# Side-chain swaps in an antibody against SepF

The target is the cell division protein SepF from Eubacteriales: MEDNLDWEEPLTLEDVADLPRYQAESFSDAPELIQWVRKEEPFVLSVEDMPSEISRRIVDFLCGAVFLAGGRIRRLTMDHFLITPPED

The starting antibody Fv, numbered sequentially along each chain, is: VH: EVQLVQSGAEVKKPGESLKISCKGSGYSFSNFYLGWVRQMPGKGLEWMGIILPAISYIRYSPSFQGQVTISADKSITTAYLQWSSLKASDTAMYYCARLRNSNTINAYDLWGQGTLVTVSS VL: DIVMTQTPLSSPVTLGQPASISCRSSQSLVDGDGDNFLSWLQQRPGQPPRLLIYEASNRFSGVPDRFSGSGAGTDFTLKISRVEAEDVGVYYCMQTLDRPYTFGGGTKVEIK

The predicted pose of the binder on its target:
């Protein structure tokens, strides 16, 4: 393995600042989040200001939906997640 | 200065390959969508596709899917448009442009100067 | 695909007089937040396009206030209150709501 050629720089919230952001407020946001996943466009989920138990539930729900859609979800910060659609 | 600078004019024959470039400077290149637009001689504008370099997200207009390849090299802040086998009908001016989604602009706010591609036998 | 229809195709105008360009979309350009994903571009002879108006009615930085956009939903208008020689060119409306993004056919503004 050559020096650091295989290392990838982590994505930051600033790197994707121009993407649409969905600010979740409660688990009742789940149906609309599904519509965002179905659009097949990248977006950022924010769970900032949510109780941790509720935010965990919505993130776990979204992970399942994103996995089924063939996309990816990855954490950017404590409260922010990047959702990307499957490759075209 | 914030700008997109495209590679120079090309004169090609049918069947040849071509890769043209669009270099962004003065802004965080990889963090914004960059699109390609075709303008055939004397005609209007046609959207070809878009790339978000930071996450390697690429999408094409159905009219151009399989006809061209869009790519980028973040290390030199450059996007590319590429043909494996040019046709005479590819003769056109090609523009790159930056899409802004933030601050509710939702428009192409920065345009390159264009690259004229001429394909003739 | 969203079809964008511009009228007129050509608009010869006397210097200092107004010009008005219409753009109609085949479906609403309003998103869930109520924003209109319609922009207007100017292409002067021999130059690349440049942004004039975004979200139907907002002038982009550096655009003179003689340019104004109005409309919502499916019907949009670009007005030039007093046409100057430098306004000669082709004007395009463009939608960025749904991919593929699409342009109107263009309107040529020229001095008669």
């Amino acid at each position: 393995m050559e020096d650091n050629l295989d290392w990838e720089e982590p994505l930051t919230l600033e790197d994707v600042a121009d993407l649409p952001r969905y600010q979740a407020e409660s688990f009742s946001d789940a149906p609309e989040l599904i519509q965002w996943v179905r659009k097949e466009e990248p977006f950022v989920l924010s769970v900032e200001d949510m109780p941790s138990e509720i935010s965990r539930r919505i993130v776990d729900f979204l992970c399942g939906a994103v996995f089924l859609a063939g996309g990816r979800i990855r954490r950017l910060t404590m409260d922010h997640f990047l959702i990307t659609p499957p490759e075209d | 200065e914030v700008q997109l600078v495209q590679s120079g004019a090309e004169v090609k024959k049918p069947g040849e390959s071509l890769k043209i470039s669009c270099k962004g400077s003065g802004y965080s290149f990889s963090n914004f969508y960059l699109g390609w637009v075709r303008q055939m001689p004397g005609k209007g504008l046609e959207w070809m596709g878009i790339i978000l370099p930071a996450i390697s997200y690429i999408r094409y207009s159905p009219s151009f899917q399989g006809q061209v390849t869009i790519s980028a090299d973040k290390s030199i802040t450059t996007a590319y448009l590429q043909w494996s086998s040019l046709k005479a009908s590819d003769t056109a001016m090609y523009y790159c442009a930056r899409l802004r989604n933030s601050n509710t602009i939702n428009a192409y706010d920065l345009w390159g100067q264009g690259t004229l591609v001429t394909v003739s036998s | 695909d969203i079809v964008m229809t511009q009228t007129p195709l050509s608009s010869p105008v006397t210097l200092g007089q107004p010009a008005s360009i219409s753009c109609r979309s085949s479906q609403s350009l309003v998103d869930g937040d109520g924003d209109n994903f319609l922009s207007w571009l100017q292409q002067r002879p021999g130059q690349p396009p440049r942004l004039l108006i975004y979200e139907a009615s907002n002038r982009f930085s550096g655009v003179p206030d003689r340019f104004s956009g109005s409309g919502a939903g499916t019907d949009f208008t670009l007005k030039i209150s007093r046409v100057e020689a430098e306004d000669v060119g082709v004007y395009y409306c463009m939608q960025t709501l749904d991919r593929p993004y699409t342009f109107g056919g263009g309107t040529k503004v020229e001095i008669k």

All structures and binding effects here are computed, and none is measured in a lab.

## 1. What do VH F32H and VL R99K do together?

VH F32, in CDR-H1, rests against SepF D18, while VL R99, in CDR-L3, lies against SepF E41. With both swaps, predicted affinity is about the same, so the parent sequence (the best design so far) stays.

Histidine keeps the D18 contact and lysine forms a salt bridge with E41. VH Y57 and Y60 add hydrogen bonds to SepF E41 and D88, but the extra contacts bring no clear advantage.

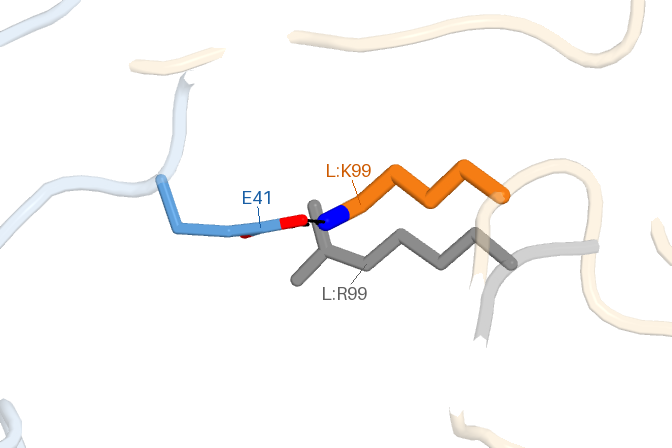
VL R99K beside SepF E41, with the old side chain gray, the new one orange and the target blue. The close-ups each come from a single predicted structure, whose polar contacts are dashed; only those that persist from model to model count as bonds in the text.

## 2. How does CDR-H3 respond to VH R100T and S102K?

Both residues sit by SepF D18, which VH R100 grazes and VH S102 rests against. The pair is strongly disfavored by the calculation and is dropped.

No reliable binding pose emerges. Removing a positive charge near D18 could hurt, as could crowding in a long lysine, but the effects cannot be separated.

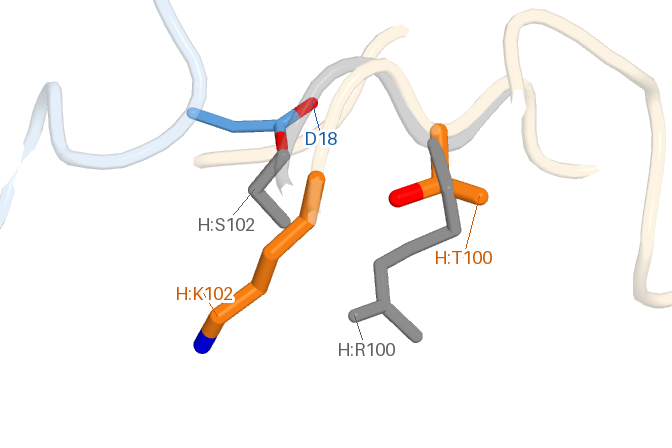
VH R100T and S102K near SepF D18.

## 3. What happens with VL R99P?

This swap replaces the arginine lying against SepF E41 with proline. The variant ranks far lower and is set aside.

It cannot be placed on the target with confidence. Proline restricts the backbone and has no positive charge, so it may both distort CDR-L3 and remove an attraction to E41.

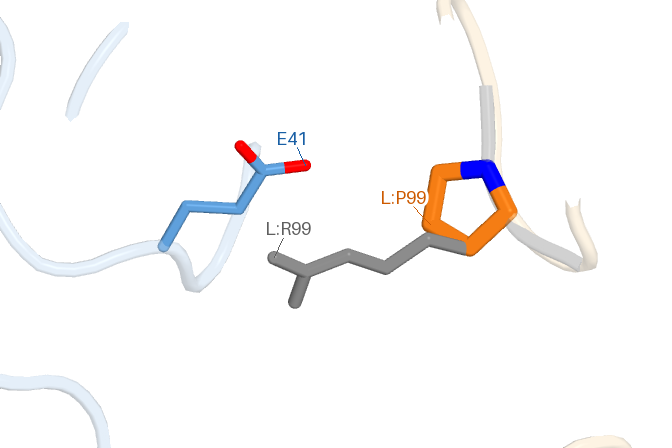
VL R99P near SepF E41, with the variant laid onto the parent's pose.

## 4. What comes of VH N31R with VL G32F?

VH N31 hydrogen-bonds to the backbone of SepF E14 and touches D15, while VL G32, in CDR-L1, has no steady contact. Predicted affinity is higher, and both swaps enter the parent sequence.

VH R31 lies against D15, and VL F32 reaches Q35, W36 and K39 on a SepF helix. Arginine plausibly suits the acidic patch, and the ring covers surface that glycine cannot. Either or both could account for the gain.

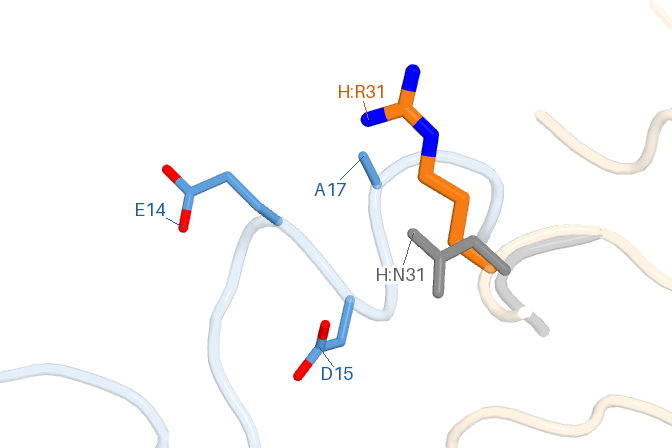
VH N31R beside SepF E14, D15 and A17.

## 5. How does VH S102I fare?

The small VH serine against SepF D18 becomes a bulkier, nonpolar isoleucine. The result is a much poorer predicted binder, so serine stays.

VH I102 touches D18 and hydrogen-bonds to it through its backbone, but its neighbors suffer. VH R100 loses a salt bridge to D18, and VH N103 loses its hold on SepF P20 and the R21 backbone. The added bulk probably displaces the loop.

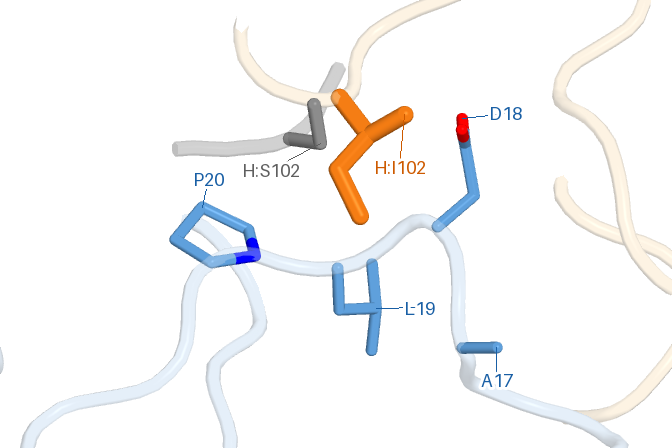
VH S102I among SepF A17, D18, L19 and P20.

## 6. What does VH L52H change?

VH L52, in CDR-H2, makes a hydrophobic contact with SepF L19. Histidine is favored by the calculation and is carried forward.

The new ring only brushes SepF D15 and L19, so the contacts do not explain the gain. A more polar side chain may suit this border between acidic and nonpolar surface.

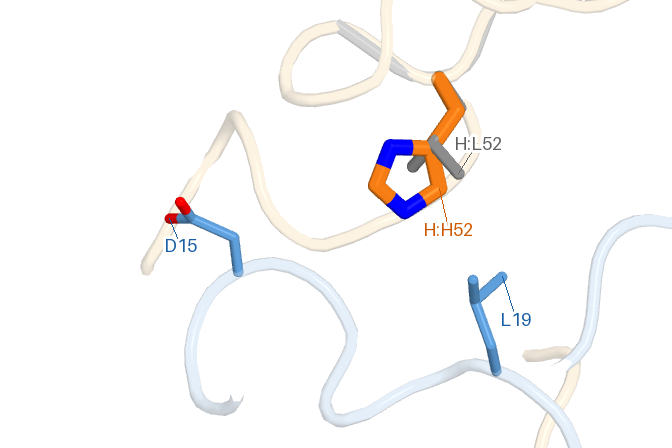
VH L52H next to SepF D15 and L19.

## 7. Where does VH N103R lead?

VH N103, in CDR-H3, sits against SepF P20 and hydrogen-bonds to the R21 backbone. The arginine variant ranks about level with the parent sequence and is not adopted.

Arginine leans on SepF W36 instead. Elsewhere, VH H52 settles against SepF L19 and VL R99 against E41, while VH I55 leaves SepF L82. These gains and losses may roughly cancel.

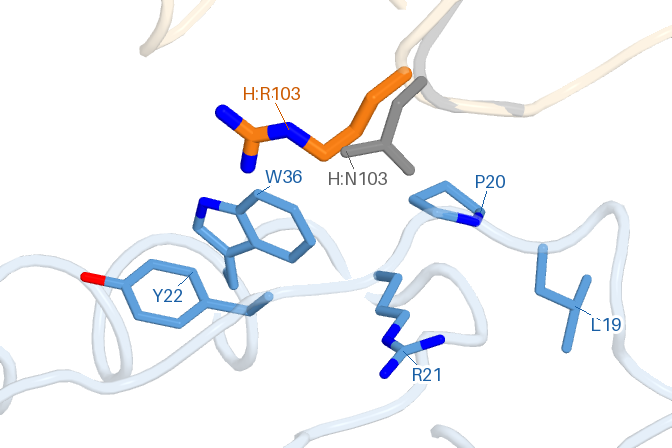
VH N103R with SepF L19, P20, R21, Y22 and W36.

## 8. What does a hydroxyl do in VH F32Y?

This swap adds a hydroxyl to the ring resting on SepF D18. Predicted affinity hardly moves, and phenylalanine remains.

Tyrosine makes the same contact without a new hydrogen bond to the target, suggesting that the hydroxyl has little to do here.

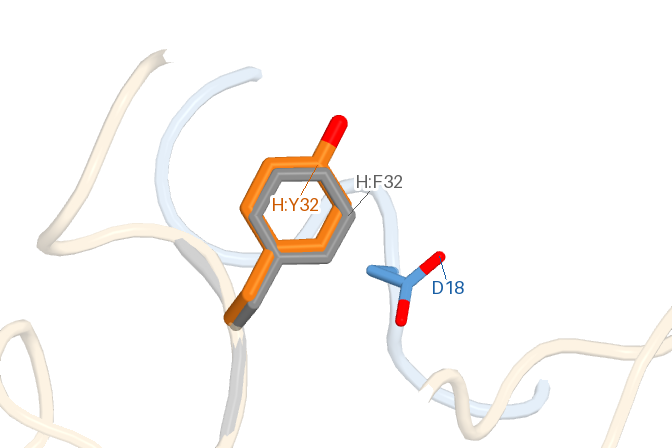
VH F32Y beside SepF D18.

## 9. What about VH F32H alone?

The phenylalanine against SepF D18 now becomes a smaller, polar ring. The swap is expected neither to help nor to hurt, and is left out.

Histidine still touches D18, and VH R31 gains a salt bridge with SepF D15. All three rings appear to serve similarly at this position.

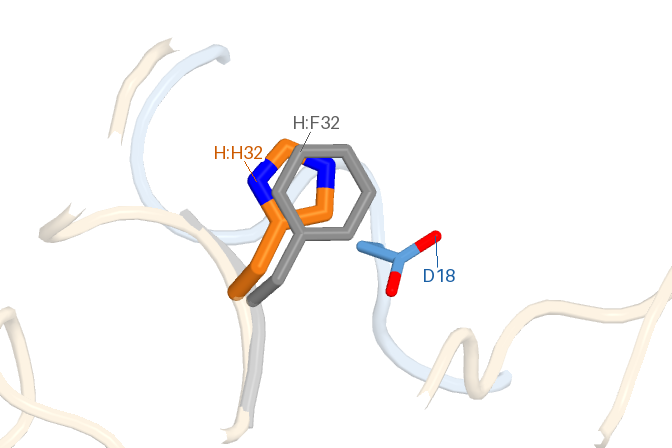
VH F32H beside SepF D18.

## 10. How do VH R31K and VL R99Y compare with the arginines?

In the parent sequence, VH R31 touches SepF E14 and D15 and hydrogen-bonds to the E14 backbone, while VL R99 forms a salt bridge with SepF E41. This variant has lower predicted affinity, so both arginines stay.

Lysine trades the backbone bond for a salt bridge with E14. Tyrosine touches E41 but cannot pair with its charge, VL D98 now sits close to that same acid, and VL F32 loses SepF K39. Charge repulsion is a plausible cause, though neither swap is tested alone.

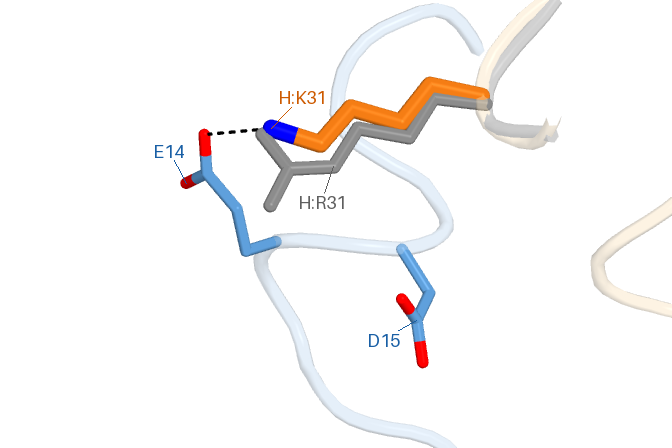
VH R31K beside SepF E14 and D15.

## 11. What follows from VH S102T with VL R99N?

VH S102 now only skims SepF D18, L19 and P20, and VL R99 pairs with SepF E41. The calculation strongly disfavors the combination, and it is discarded.

The antibody adopts a different pose, with VH T102 hydrogen-bonding to SepF E8 and VL N99 touching SepF M78. Losing the E41 salt bridge may help unseat the original arrangement.

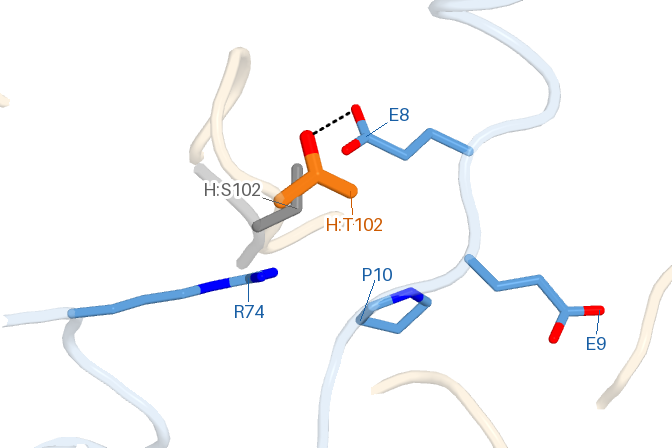
VH S102T near SepF E8, E9, P10 and R74, with the parent laid onto the new pose.

## 12. What does VH S102T do by itself?

Only the serine skimming SepF D18, L19 and P20 changes in this step. The ranking is essentially unchanged, and the parent sequence stands.

Threonine rests on D18, while VH N103 slips off P20. This modest increase in size seems tolerable where isoleucine's is not. The result also points to VL R99N, alone or in combination, as the problem in step 11.

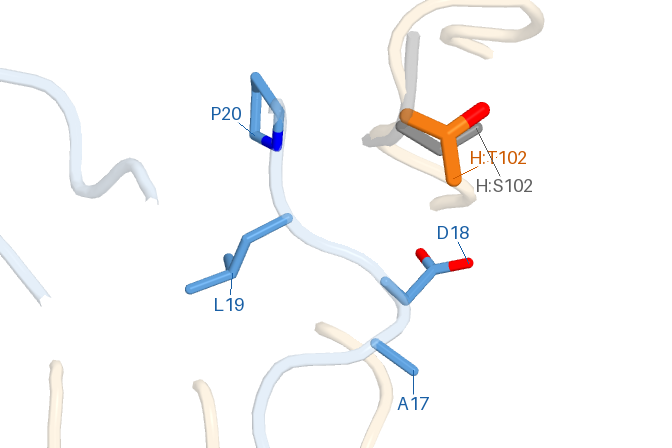
VH S102T among SepF A17, D18, L19 and P20.

## 13. What is the effect of VH R59M and N106K?

VH R59, in CDR-H2, forms a salt bridge with SepF D88 and hydrogen-bonds to the P86 backbone. VH N106, in CDR-H3, has no lasting contact. Together the swaps give a better predicted binder, which becomes the parent sequence.

Methionine touches D88 without either polar bond, and VH K106 takes over the salt bridge to SepF E41 from VL R99. VH H52 and Y57 also gain contact with SepF L19 and E87, respectively. Lysine may be a better-placed partner for E41, but this step cannot divide the credit.

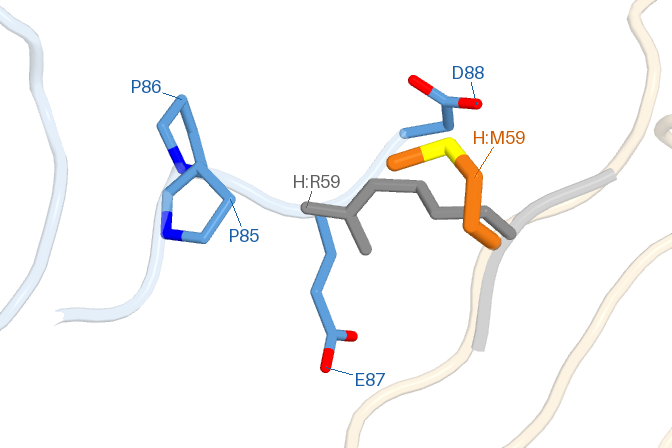
VH R59M alongside SepF P85, P86, E87 and D88.

## 14. What if VH M59R is paired with VL V30Q?

Arginine returns in place of the methionine on SepF D88, and glutamine replaces VL V30, a CDR-L1 residue without steady contact. The calculation has no real preference, so neither swap is kept.

VH R59 recovers its bonds to SepF P86 and D88, and VL R99 its bridge to E41, while the added L19 and E87 contacts disappear. VL Q30 finds no regular partner. Methionine thus seems dispensable, hinting that VH K106 matters more in step 13, although the VL swap clouds the comparison.

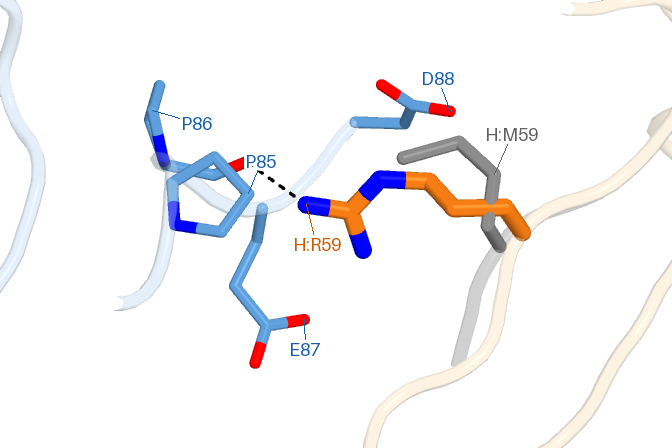
VH M59R alongside SepF P85, P86, E87 and D88.

## 15. How does VH S102T behave in this parent sequence?

VH S102 still lightly brushes SepF D18, L19 and P20. Threonine again leaves predicted affinity about where it is, and serine is retained.

As in step 12, threonine settles on D18 and VH N103 loses P20, apparently an even trade.

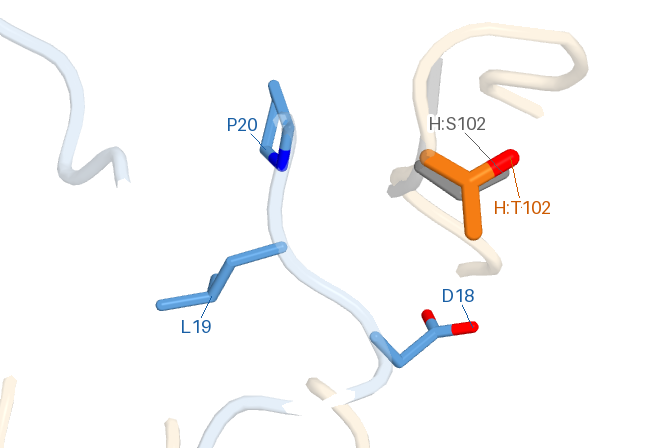
VH S102T with SepF D18, L19 and P20.

## 16. How do VH R31E and N103Q play out?

VH R31 holds SepF E14 by a salt bridge and a backbone hydrogen bond, and also touches D15. VH N103 engages SepF P20 and the R21 backbone. These swaps are expected to hurt badly and are not carried forward.

Glutamate still touches E14 and D15, but loses both bonds and puts a negative charge beside two acids. Glutamine moves to SepF W36, and VH N101 loses P20. Because arginine makes a similar move to W36 harmlessly in step 7, repulsion at VH position 31 is the likelier cause, though it is not isolated.

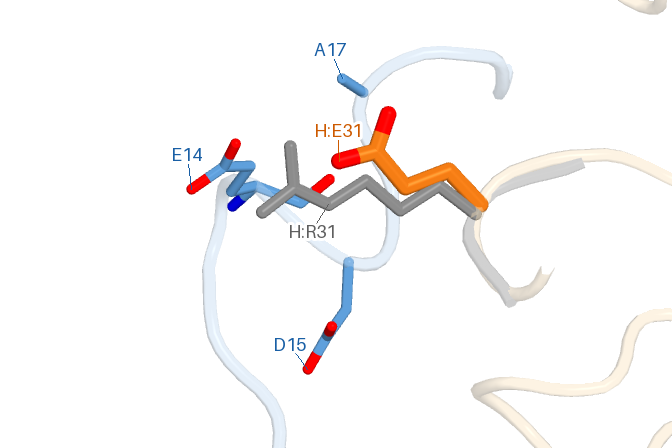
VH R31E beside SepF E14, D15 and A17.

## What does SepF want from a binder?

The best design overall comes from step 13 and carries VH N31R, L52H, R59M and N106K with VL G32F. It ranks far higher than the start, and its interface is predicted with confidence.

Its sequence is: VH: EVQLVQSGAEVKKPGESLKISCKGSGYSFSRFYLGWVRQMPGKGLEWMGIIHPAISYIMYSPSFQGQVTISADKSITTAYLQWSSLKASDTAMYYCARLRNSNTIKAYDLWGQGTLVTVSS VL: DIVMTQTPLSSPVTLGQPASISCRSSQSLVDFDGDNFLSWLQQRPGQPPRLLIYEASNRFSGVPDRFSGSGAGTDFTLKISRVEAEDVGVYYCMQTLDRPYTFGGGTKVEIK

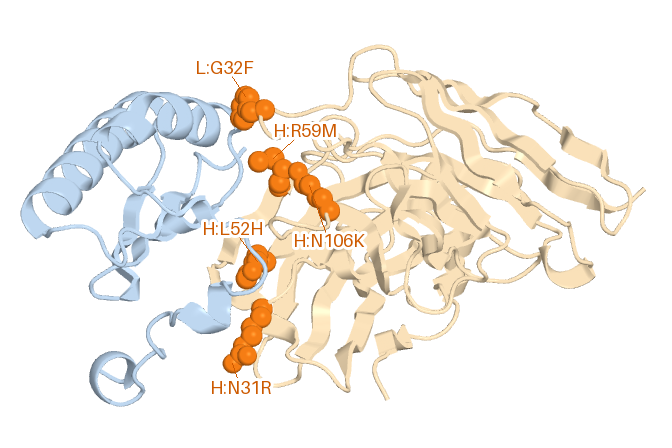
The whole final complex, with SepF pale blue, the antibody pale orange and side chains that differ from the start as orange spheres.

The predictions favor positive side chains facing SepF's acids: VH R31 at E14 and D15, VH R100 at D18, and VH K106 at E41. Nearby, VL R99 hydrogen-bonds to the SepF E40 backbone, and lysine is its only replacement seen in a variant that holds its rank.

Around these charges, the favored design uses rings and nonpolar side chains. VH Y33 and H52 cover SepF L19, with histidine preferred over leucine at VH 52. VH I55 meets SepF L11, P42 and L82, VH Y57 lies on SepF P42, P85 and E87, and VL F32 reaches SepF Q35 and W36. There is latitude at VH 32, which accepts phenylalanine, tyrosine or histidine, and apparently at VH 59, which takes methionine or arginine.

In CDR-H3, the predictions favor a small serine or threonine at VH 102, with asparagine or arginine at VH 103. They argue against bulk at VH 102 and proline at VL 99. Less directly, the paired swaps warn against an acid at VH 31 and against giving up the positive charge at VL 99.